# Fitting a nanobody to a charged, polar surface

How does a binder grip a surface rich in charged and polar side chains, where each new hydrogen bond must compete with water? That is the problem at this site on ciliary associated calcium binding coiled-coil 1 from Fundulus heteroclitus.

Target: MSGEVAQLKEIRQLKVNKKQEAGFLQDMLPLHLIRELQKHSAEELLHKMENILGFTNHRTCIKEAVLFHYYLSGFSWATEVQFTHTQTCFTMAVLHMLLKNLTEKQMNSVDNMVAFMEAMAAAWHPSPSDEDTCSVLDNDEATELIGYVTKSLILKNRLYGCLFTISTQSHLTGIQRTMQRLNGQDTFTPLEESIFIHLSYKLNQRN

Starting nanobody: DVQLQASGGGSVQAGGSLRLSCVASQNVSSFLEMGWYRQVPGSQRERVALIFNETIKYAGSVEGRFTISRDNAKNSIYLQMNNLKPEDSAVYYCRAIDNGSYWGQGTQVTVSS

Backbone model:
């Protein structure tokens, strides 16, 4: 019981340190587990990921629903673009780091983009002293991941940031304009639209 | 301990063909990922071809010319290299991934113009 809670907290607090990050990746999503998860239907995957990530209240808590959907969508996307098990593990670690930077370190989108590009550079051009001197991603794969991360988090930084902090009317107006501007691109999911409604309700309830 | 032995390199003229072999000390179907990489002096090892699950991926520079295959009965993977070019000259390594990453010894491929 306590070990699973501590491991879940470590997943949410994953550091971008290449040696320590590899250890956390093995604990959270070992490669053999990723192989098994990629074999199952969407229904089975959802059930297994709920248990692995420990979001038992995602049906009743919007923050848990958002977190669960964020990781599940990332895993499903990596499978769809035929990333290897190693590349999927890297993708999940990057998504975790970027979300933690936003939710726990309250990084703005610029600083989070810098952190993302640093992680990509480390995977693209590993240290010469590393025994395993090949890149995790080729150029095309790196481009696909950059596109996914940009659409799934970077363009939505204010929306996700406001979920975990106090919102102002100016923030909500800005989010609404962004959602309207990107509406024809299938950028925002129904759950993400629900975040905006939730934040609007909270703001209107003060006093 | 996993051991991989690569062979089949050699010298060939441009337009020619070679077939590389990599024999593993355990069933090749038990690995999560297997593939071929190549390296010229002063550069990183470049991914050439991968096989994982039922999926095969090739580097763009070799697609249509190279074919990776697996023979579970012989615990081997192969790289059939057709229409070879001077820029394909490199040391070729096979790689397997399980809980760790394992490399074969390199085999030199030299393509003369």
């Amino acid at each position: 019981m306590s070990g699973e809670v501590a491991q879940l907290k470590e997943i949410r607090q994953l550091k971008v340190n290449k040696k320590q990050e590899a250890g956390f990746l093995q604990d959270m999503l070992p490669l053999h587990l990723i192989r098994e998860l990629q074999k199952h239907s969407a229904e089975e995957l959802l059930h297994k990921m709920e248990n692995i990530l420990g979001f038992t209240n995602h049906r009743t808590c919007i923050k848990e629903a958002v977190l669960f959907h964020y990781y599940l969508s990332g895993f499903s996307w990596a499978t769809e673009v035929q990333f290897t098990h190693t590349q999927t593990c890297f993708t999940m670690a990057v998504l975790h780091m970027l979300l933690k930077n936003l939710t726990e370190k309250q990084m703005n989108s610029v600083d989070n983009m810098v952190a993302f590009m640093e992680a990509m550079a480390a995977a693209w051009h590993p240290s010469p002293s590393d025994e395993d001197t090949c890149s995790v991603l080729d150029n095309d794969e790196a481009t696909e991941l950059i596109g996914y991360v940009t659409k799934s988090l970077i363009l939505k930084n204010r929306l996700y940031g406001c979920l975990f902090t106090i919102s102002t009317q100016s923030h909500l107006t800005g989010i609404q304009r962004t959602m309207q501007r990107l509406n024809g691109q299938d950028t925002f999911t129904p759950l993400e639209e629900s975040i905006f409604i939730h934040l609007s309700y909270k703001l209107n309830q003060r006093n | 301990d996993v051991q991989l032995q690569a062979s089949g390199g050699g010298s060939v003229q441009a337009g020619g063909s070679l077939r590389l072999s990599c024999v593993a000390s355990q069933n090749v179907s038990s690995f999560l990922e297997m593939g071929w990489y190549r390296q010229v002096p002063g550069s990183q090892r470049e991914r050439v071809a991968l096989i994982f699950n039922e999926t095969i991926k090739y580097a763009g520079s070799v697609e249509g010319r190279f074919t990776i295959s697996r023979d579970n009965a012989k615990n081997s993977i192969y790289l059939q290299m057709n229409n070879l070019k001077p820029e394909d000259s490199a040391v070729y390594y096979c790689r397997a991934i399980d809980n760790g990453s394992y490399w074969g010894q390199g085999t030199q491929v030299t393509v003369s113009s």

Every structure and effect here is computed by a predictive model, not measured. Numbering is sequential along each chain and follows no antibody scheme.

## Design 1

Problem: Does the Leu32Glu/Asp98His/Ser101His variant bind more or less avidly than the starting nanobody?

Solution: Less avidly, by prediction. In CDR1, Leu32 lies against target Leu31, His32 and Arg35. Glu32 retains only the Leu31 packing, though its backbone bonds to target His85. Binder Arg95 also loses its salt bridge to target Asp132, so the CDR3 histidines may share the blame.

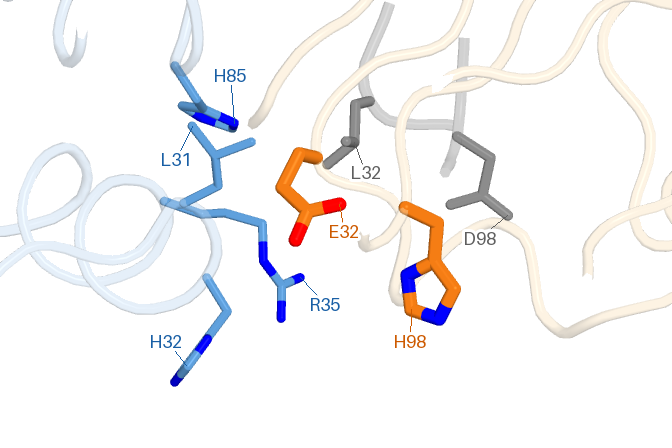
Leu32Glu and Asp98His (old gray, new orange) with target Leu31, His32, Arg35 and His85 (blue). Only one of the repeated predictions is pictured each time, with dashes for its possible hydrogen bonds; a bond that most other predictions lack is treated as absent in the text.

## Design 2

Problem: Would Phe52Asp make the nanobody bind any differently?

Solution: Yes, more weakly in the model. This CDR2 mutation trades packing against target Phe83 for hydrogen bonds to target His85, while binder Glu33 loses contacts nearby. Neighboring carboxylates may repel each other.

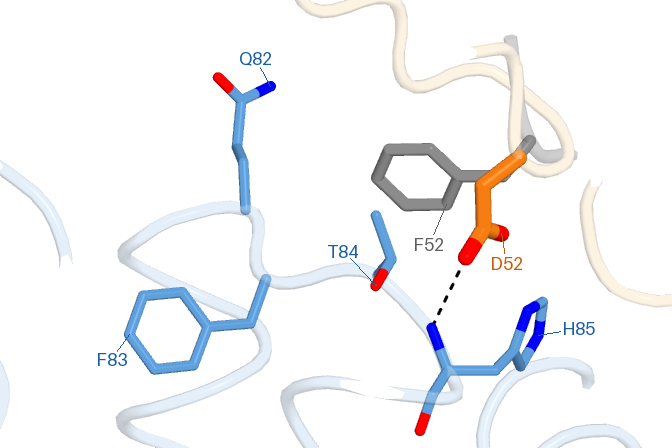
Phe52Asp with target Phe83, Thr84 and His85.

## Design 3

Problem: Should Phe31Leu bind worse than the starting nanobody?

Solution: No, it is predicted to bind better, and we carry it forward. Either side chain only grazes target Arg35, so the benefit seems indirect: binder Ser30 gains a backbone hydrogen bond to that arginine, and binder Ser101 bonds to target Asp132.

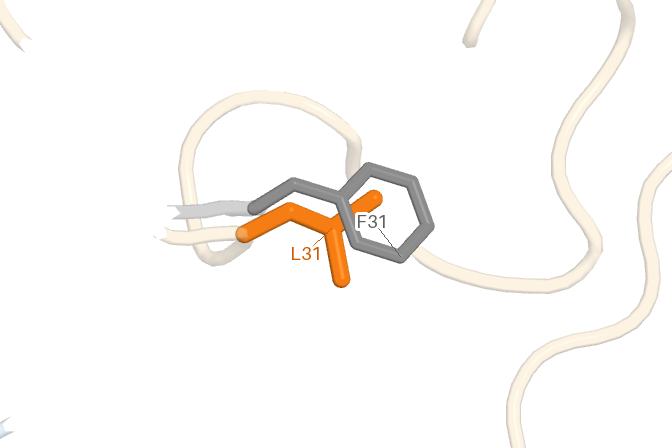
Phe31Leu, with no target residue close enough to draw.

## Design 4

Problem: If we introduce Asn53Asp/Thr55Ile/Ser101Asp, should we expect improvement?

Solution: No, expect a steep decline. Asn53 and Ser101 hydrogen-bond to target His85 and Asp132, respectively. The variant cannot be placed reliably, leaving its contacts and the culprit unknown.

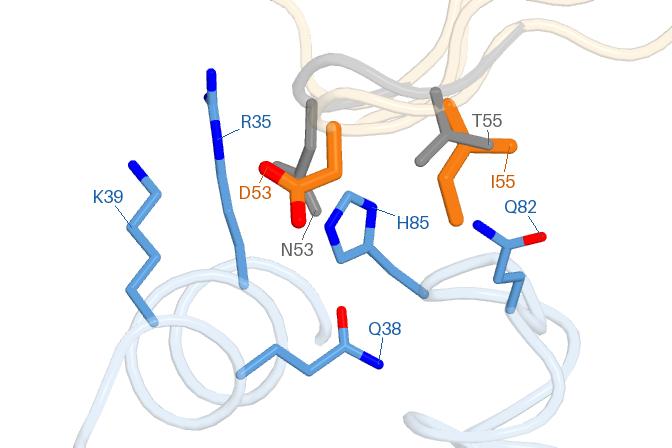
Asn53Asp and Thr55Ile, laid onto the earlier pose, with target Arg35, Gln82 and His85.

## Design 5

Problem: Is Leu31Phe/Leu32Ile/Ser101Asp worth pursuing?

Solution: No, predicted binding is worse. Ile32 adds packing against target His85, but both hydrogen bonds gained in design 3 vanish, as does the salt bridge to target Asp132. Restoring phenylalanine probably hurts, and Asp101 may repel that aspartate.

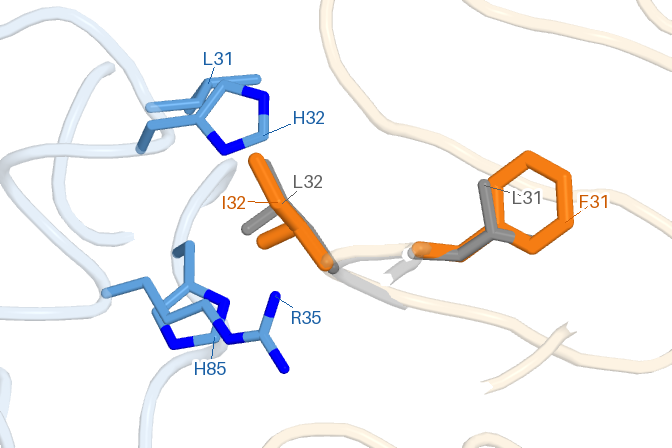
Leu31Phe and Leu32Ile with target Leu31, His32, Arg35 and His85.

## Design 6

Problem: Relative to the best design so far, would Ser30Asp/Leu32Ile/Asn53Asp raise or lower binding?

Solution: Raise it, the model predicts, so all three stay. Ile32 extends its packing to target His85, and Asp53 keeps the hydrogen bond to that histidine while adding a salt bridge to target Arg35. Asp30 preserves a backbone bond to the same arginine. Charge pairing plausibly outweighs the hydrogen bonds that binder Glu33 loses, though no mutation is isolated.

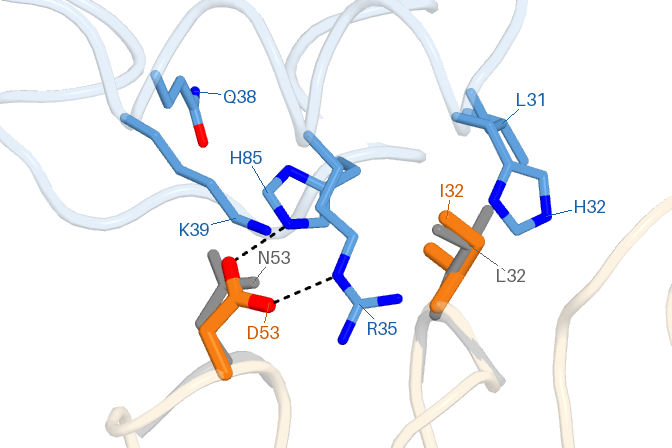
Leu32Ile and Asn53Asp with target Leu31, His32, Arg35 and His85.

## Design 7

Problem: Does the Phe52Ala variant bind more or less avidly than design 6?

Solution: About equally, by prediction, and it is not kept. Removing the ring gives up target Phe83, but binder Leu50 now meets target Thr84 and binder Lys57 bonds to target Gln87, perhaps compensating.

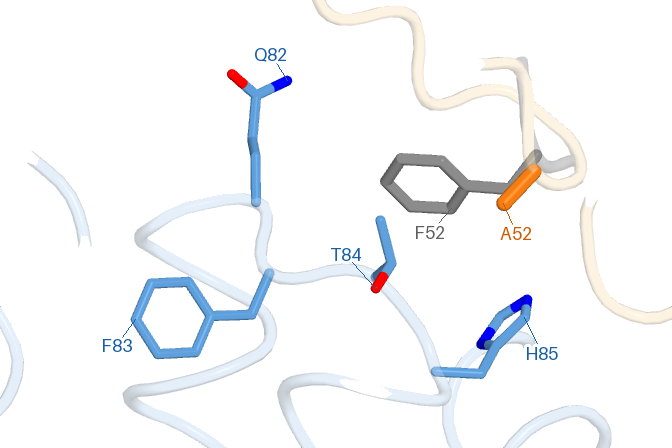
Phe52Ala with target Phe83 and Thr84.

## Design 8

Problem: Would Thr55Ile leave binding any different?

Solution: Yes, it is predicted to be far weaker. Both side chains merely brush target Gln82 from CDR2. Framework Gln44 loses a hydrogen bond to target Ser135, but the contacts do not explain so large a drop.

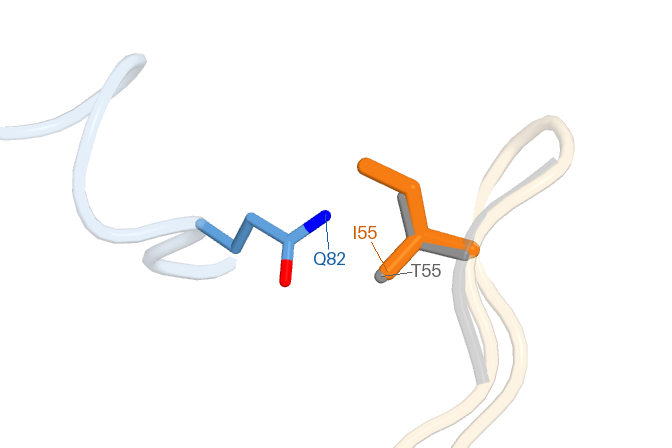
Thr55Ile with target Gln82.

## Design 9

Problem: Should Asp30Tyr bind worse than the best design so far?

Solution: Yes, worse in the model. The backbone bond to target Arg35 survives, so the cost may lie in removing negative charge near that arginine, or in adding bulk.

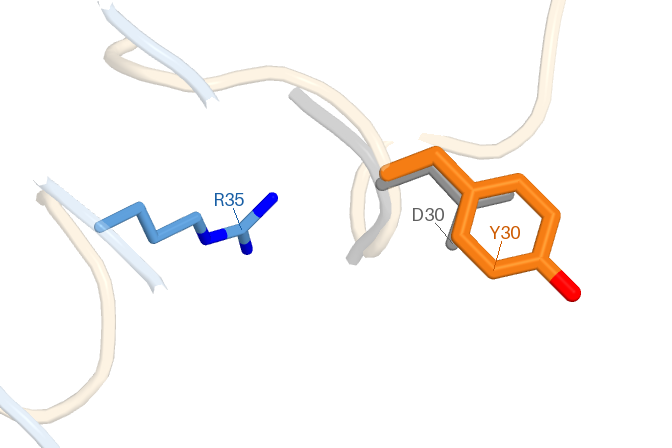
Asp30Tyr with target Arg35.

## Design 10

Problem: If we introduce Glu33Ile, should the binder improve?

Solution: No, expect a large decline. Glu33 in CDR1 rests against target Thr84, whereas the variant has no trustworthy placement. Branched, nonpolar isoleucine may suit this hydroxyl-bearing patch poorly.

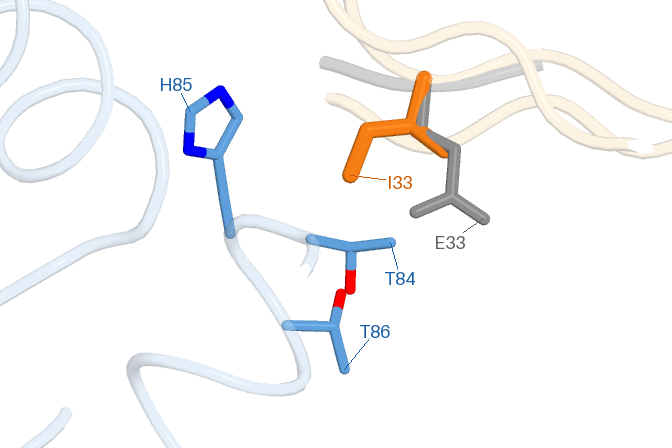
Glu33Ile, laid onto the earlier pose, with target Thr84, His85 and Thr86.

## Design 11

Problem: Is Leu31Trp/Ile32Ala/Phe52Tyr worth pursuing?

Solution: No, computed binding is much worse. Trp31 leans on target Arg35 and Tyr52 bonds to the backbone of target Gln82, but Ala32 gives up the packing against target Leu31, His32, Arg35 and His85. That loss is a likely, though unisolated, cause.

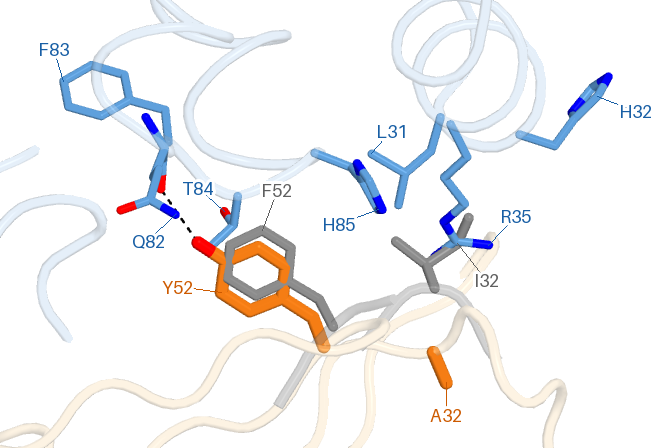
Ile32Ala and Phe52Tyr with target Leu31, His32, Arg35 and Gln82.

## Design 12

Problem: Would Leu31Asp raise or lower binding relative to design 6?

Solution: Lower it sharply, the model predicts. Where leucine hardly meets the target, Asp31 forms a salt bridge with target Lys39. Yet binder Ile32 leaves target Leu31 and His32, suggesting that the new pairing displaces the loop.

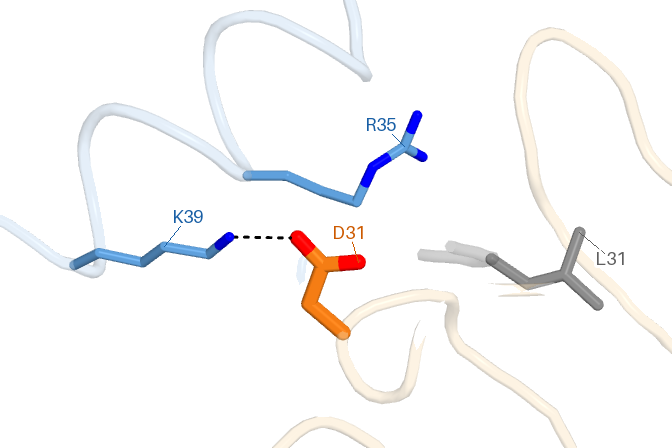
Leu31Asp, with the old binder laid onto the new pose, beside target Arg35 and Lys39.

## Design 13

Problem: Does Leu31Phe/Ile32Leu/Phe52Asp bind more or less avidly than the best design so far?

Solution: Far less avidly, by prediction. No reliable pose shows what becomes of the packing by binder Ile32 and Phe52. Designs 2 and 3 do suggest that both Asp52 and Phe31 are liabilities.

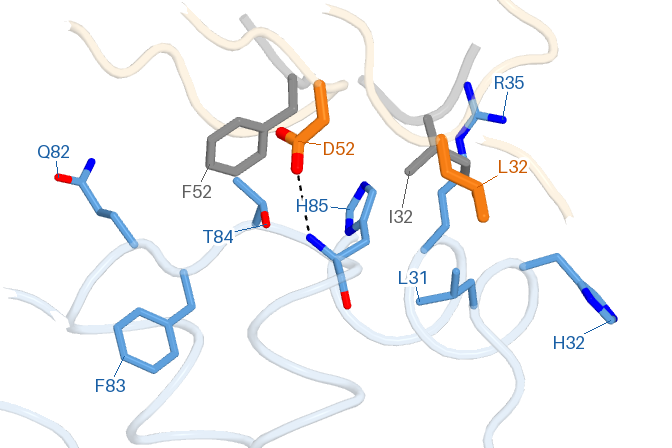
Ile32Leu and Phe52Asp with target Leu31, His32, Phe83 and Thr84.

## Design 14

Problem: Would Phe52Ala/Thr55Ile/Asn99Asp bind any differently from design 6?

Solution: Yes, more strongly in the model, and we keep all three. Ala52 retains contact with target Thr84, and binder Ile55 and Leu50 now join it. Alone, Phe52Ala is neutral and Thr55Ile very harmful, so removing the ring may give isoleucine room. Position 99 has no persistent contact before or after, but its new charge could contribute.

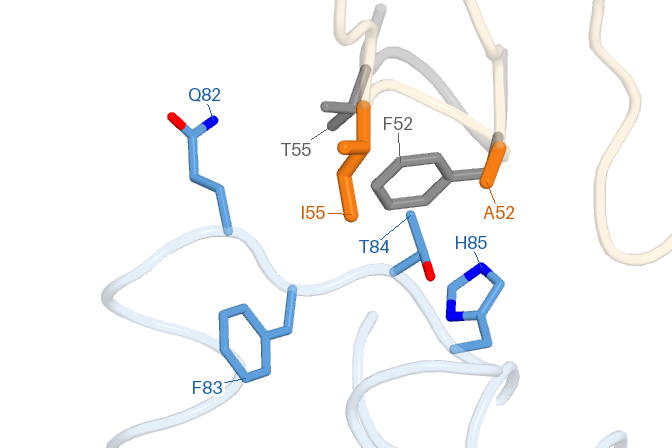
Phe52Ala and Thr55Ile with target Gln82, Phe83 and Thr84.

## Design 15

Problem: Should Lys57Gln bind worse than design 14?

Solution: Yes, predicted binding falls. Glutamine keeps this CDR2 position's hydrogen bonds to target Gln82 and Gln87, but the salt bridge with target Glu141 becomes a hydrogen bond. Positive charge appears to matter, although binder Leu50 also leaves target Thr84.

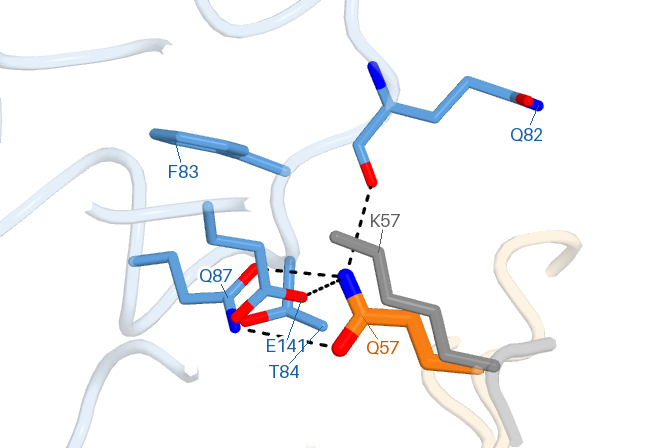
Lys57Gln with target Gln82, Gln87 and Glu141.

## Design 16

Problem: If we introduce Asp30Ser/Lys57Arg/Asp98Asn, should we expect improvement?

Solution: No, expect a decline. Arg57 still pairs with target Glu141 but loses target Gln87, and Asn98 drops the hydrogen bond to target His32. Ser30 keeps its backbone bond to target Arg35, without the charge. Any of these may contribute.

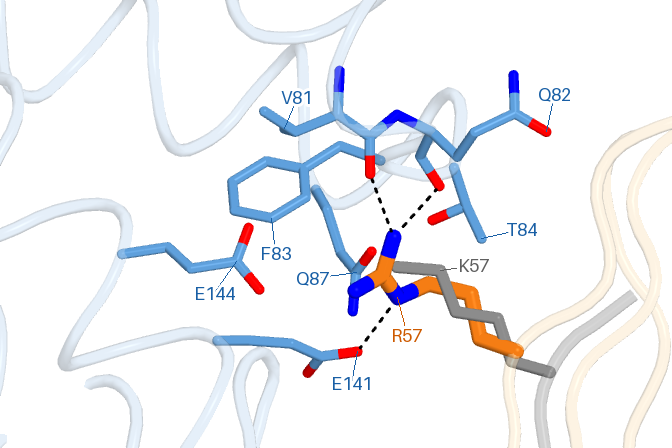
Lys57Arg with target Val81, Gln82, Gln87 and Glu141.

## Design 17

Problem: Is Ile32Tyr/Ala52Tyr/Asp53Glu worth pursuing?

Solution: No, it is predicted to bind far worse. Tyr32 keeps isoleucine's partners, and Glu53 still bridges to target Arg35 but no longer packs against it. With Tyr52 present, binder Leu50 and Ile55 leave target Thr84, consistent with a ring crowding them out.

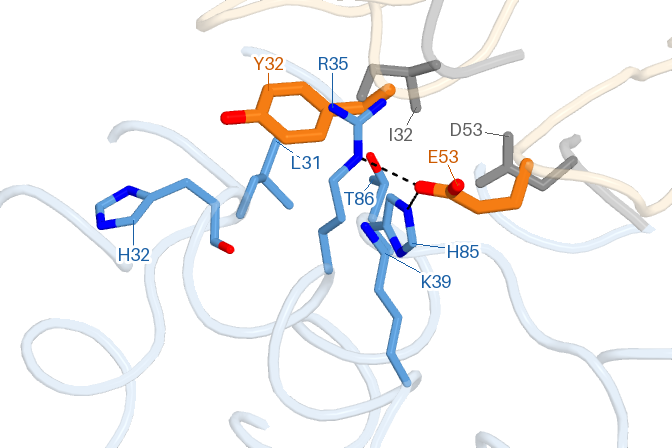
Ile32Tyr and Asp53Glu with target His32, Arg35 and His85.

## What this target wants

Design 14 is the overall best, with a confidently modelled interface and far better predicted binding than the start. It carries Ser30Asp/Phe31Leu/Leu32Ile/Phe52Ala/Asn53Asp/Thr55Ile/Asn99Asp.

Final nanobody: DVQLQASGGGSVQAGGSLRLSCVASQNVSDLIEMGWYRQVPGSQRERVALIADEIIKYAGSVEGRFTISRDNAKNSIYLQMNNLKPEDSAVYYCRAIDDGSYWGQGTQVTVSS

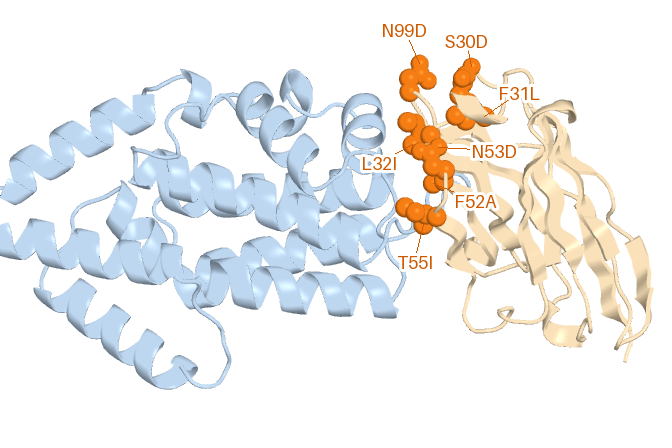
The final complex, with the target pale blue, the binder pale orange and mutated side chains as orange spheres.

The predictions favor compact hydrophobic packing bordered by matched charges. Binder Ile32 covers target Leu31, His32, Arg35 and His85, with Asp30 and Asp53 near the arginine. Binder Leu50, Ala52 and Ile55 gather around target Thr84.

Among the binder's polar residues, they favor Glu33 facing target Thr84 and Thr86, Lys57 facing target Gln87 and Glu141, and probably Asp98 facing target His32. Framework Tyr37 and Trp103 cover target Cys134, and framework Arg47 pairs with target Asp138 and Glu141, though no mutation tests these.

In the binder, the predictions discourage phenylalanine or aspartate at 31, aspartate at 52, isoleucine at 33, isoleucine at 55 while 52 is aromatic, and probably alanine at 32. A new salt bridge seems worthwhile only when the surrounding packing survives.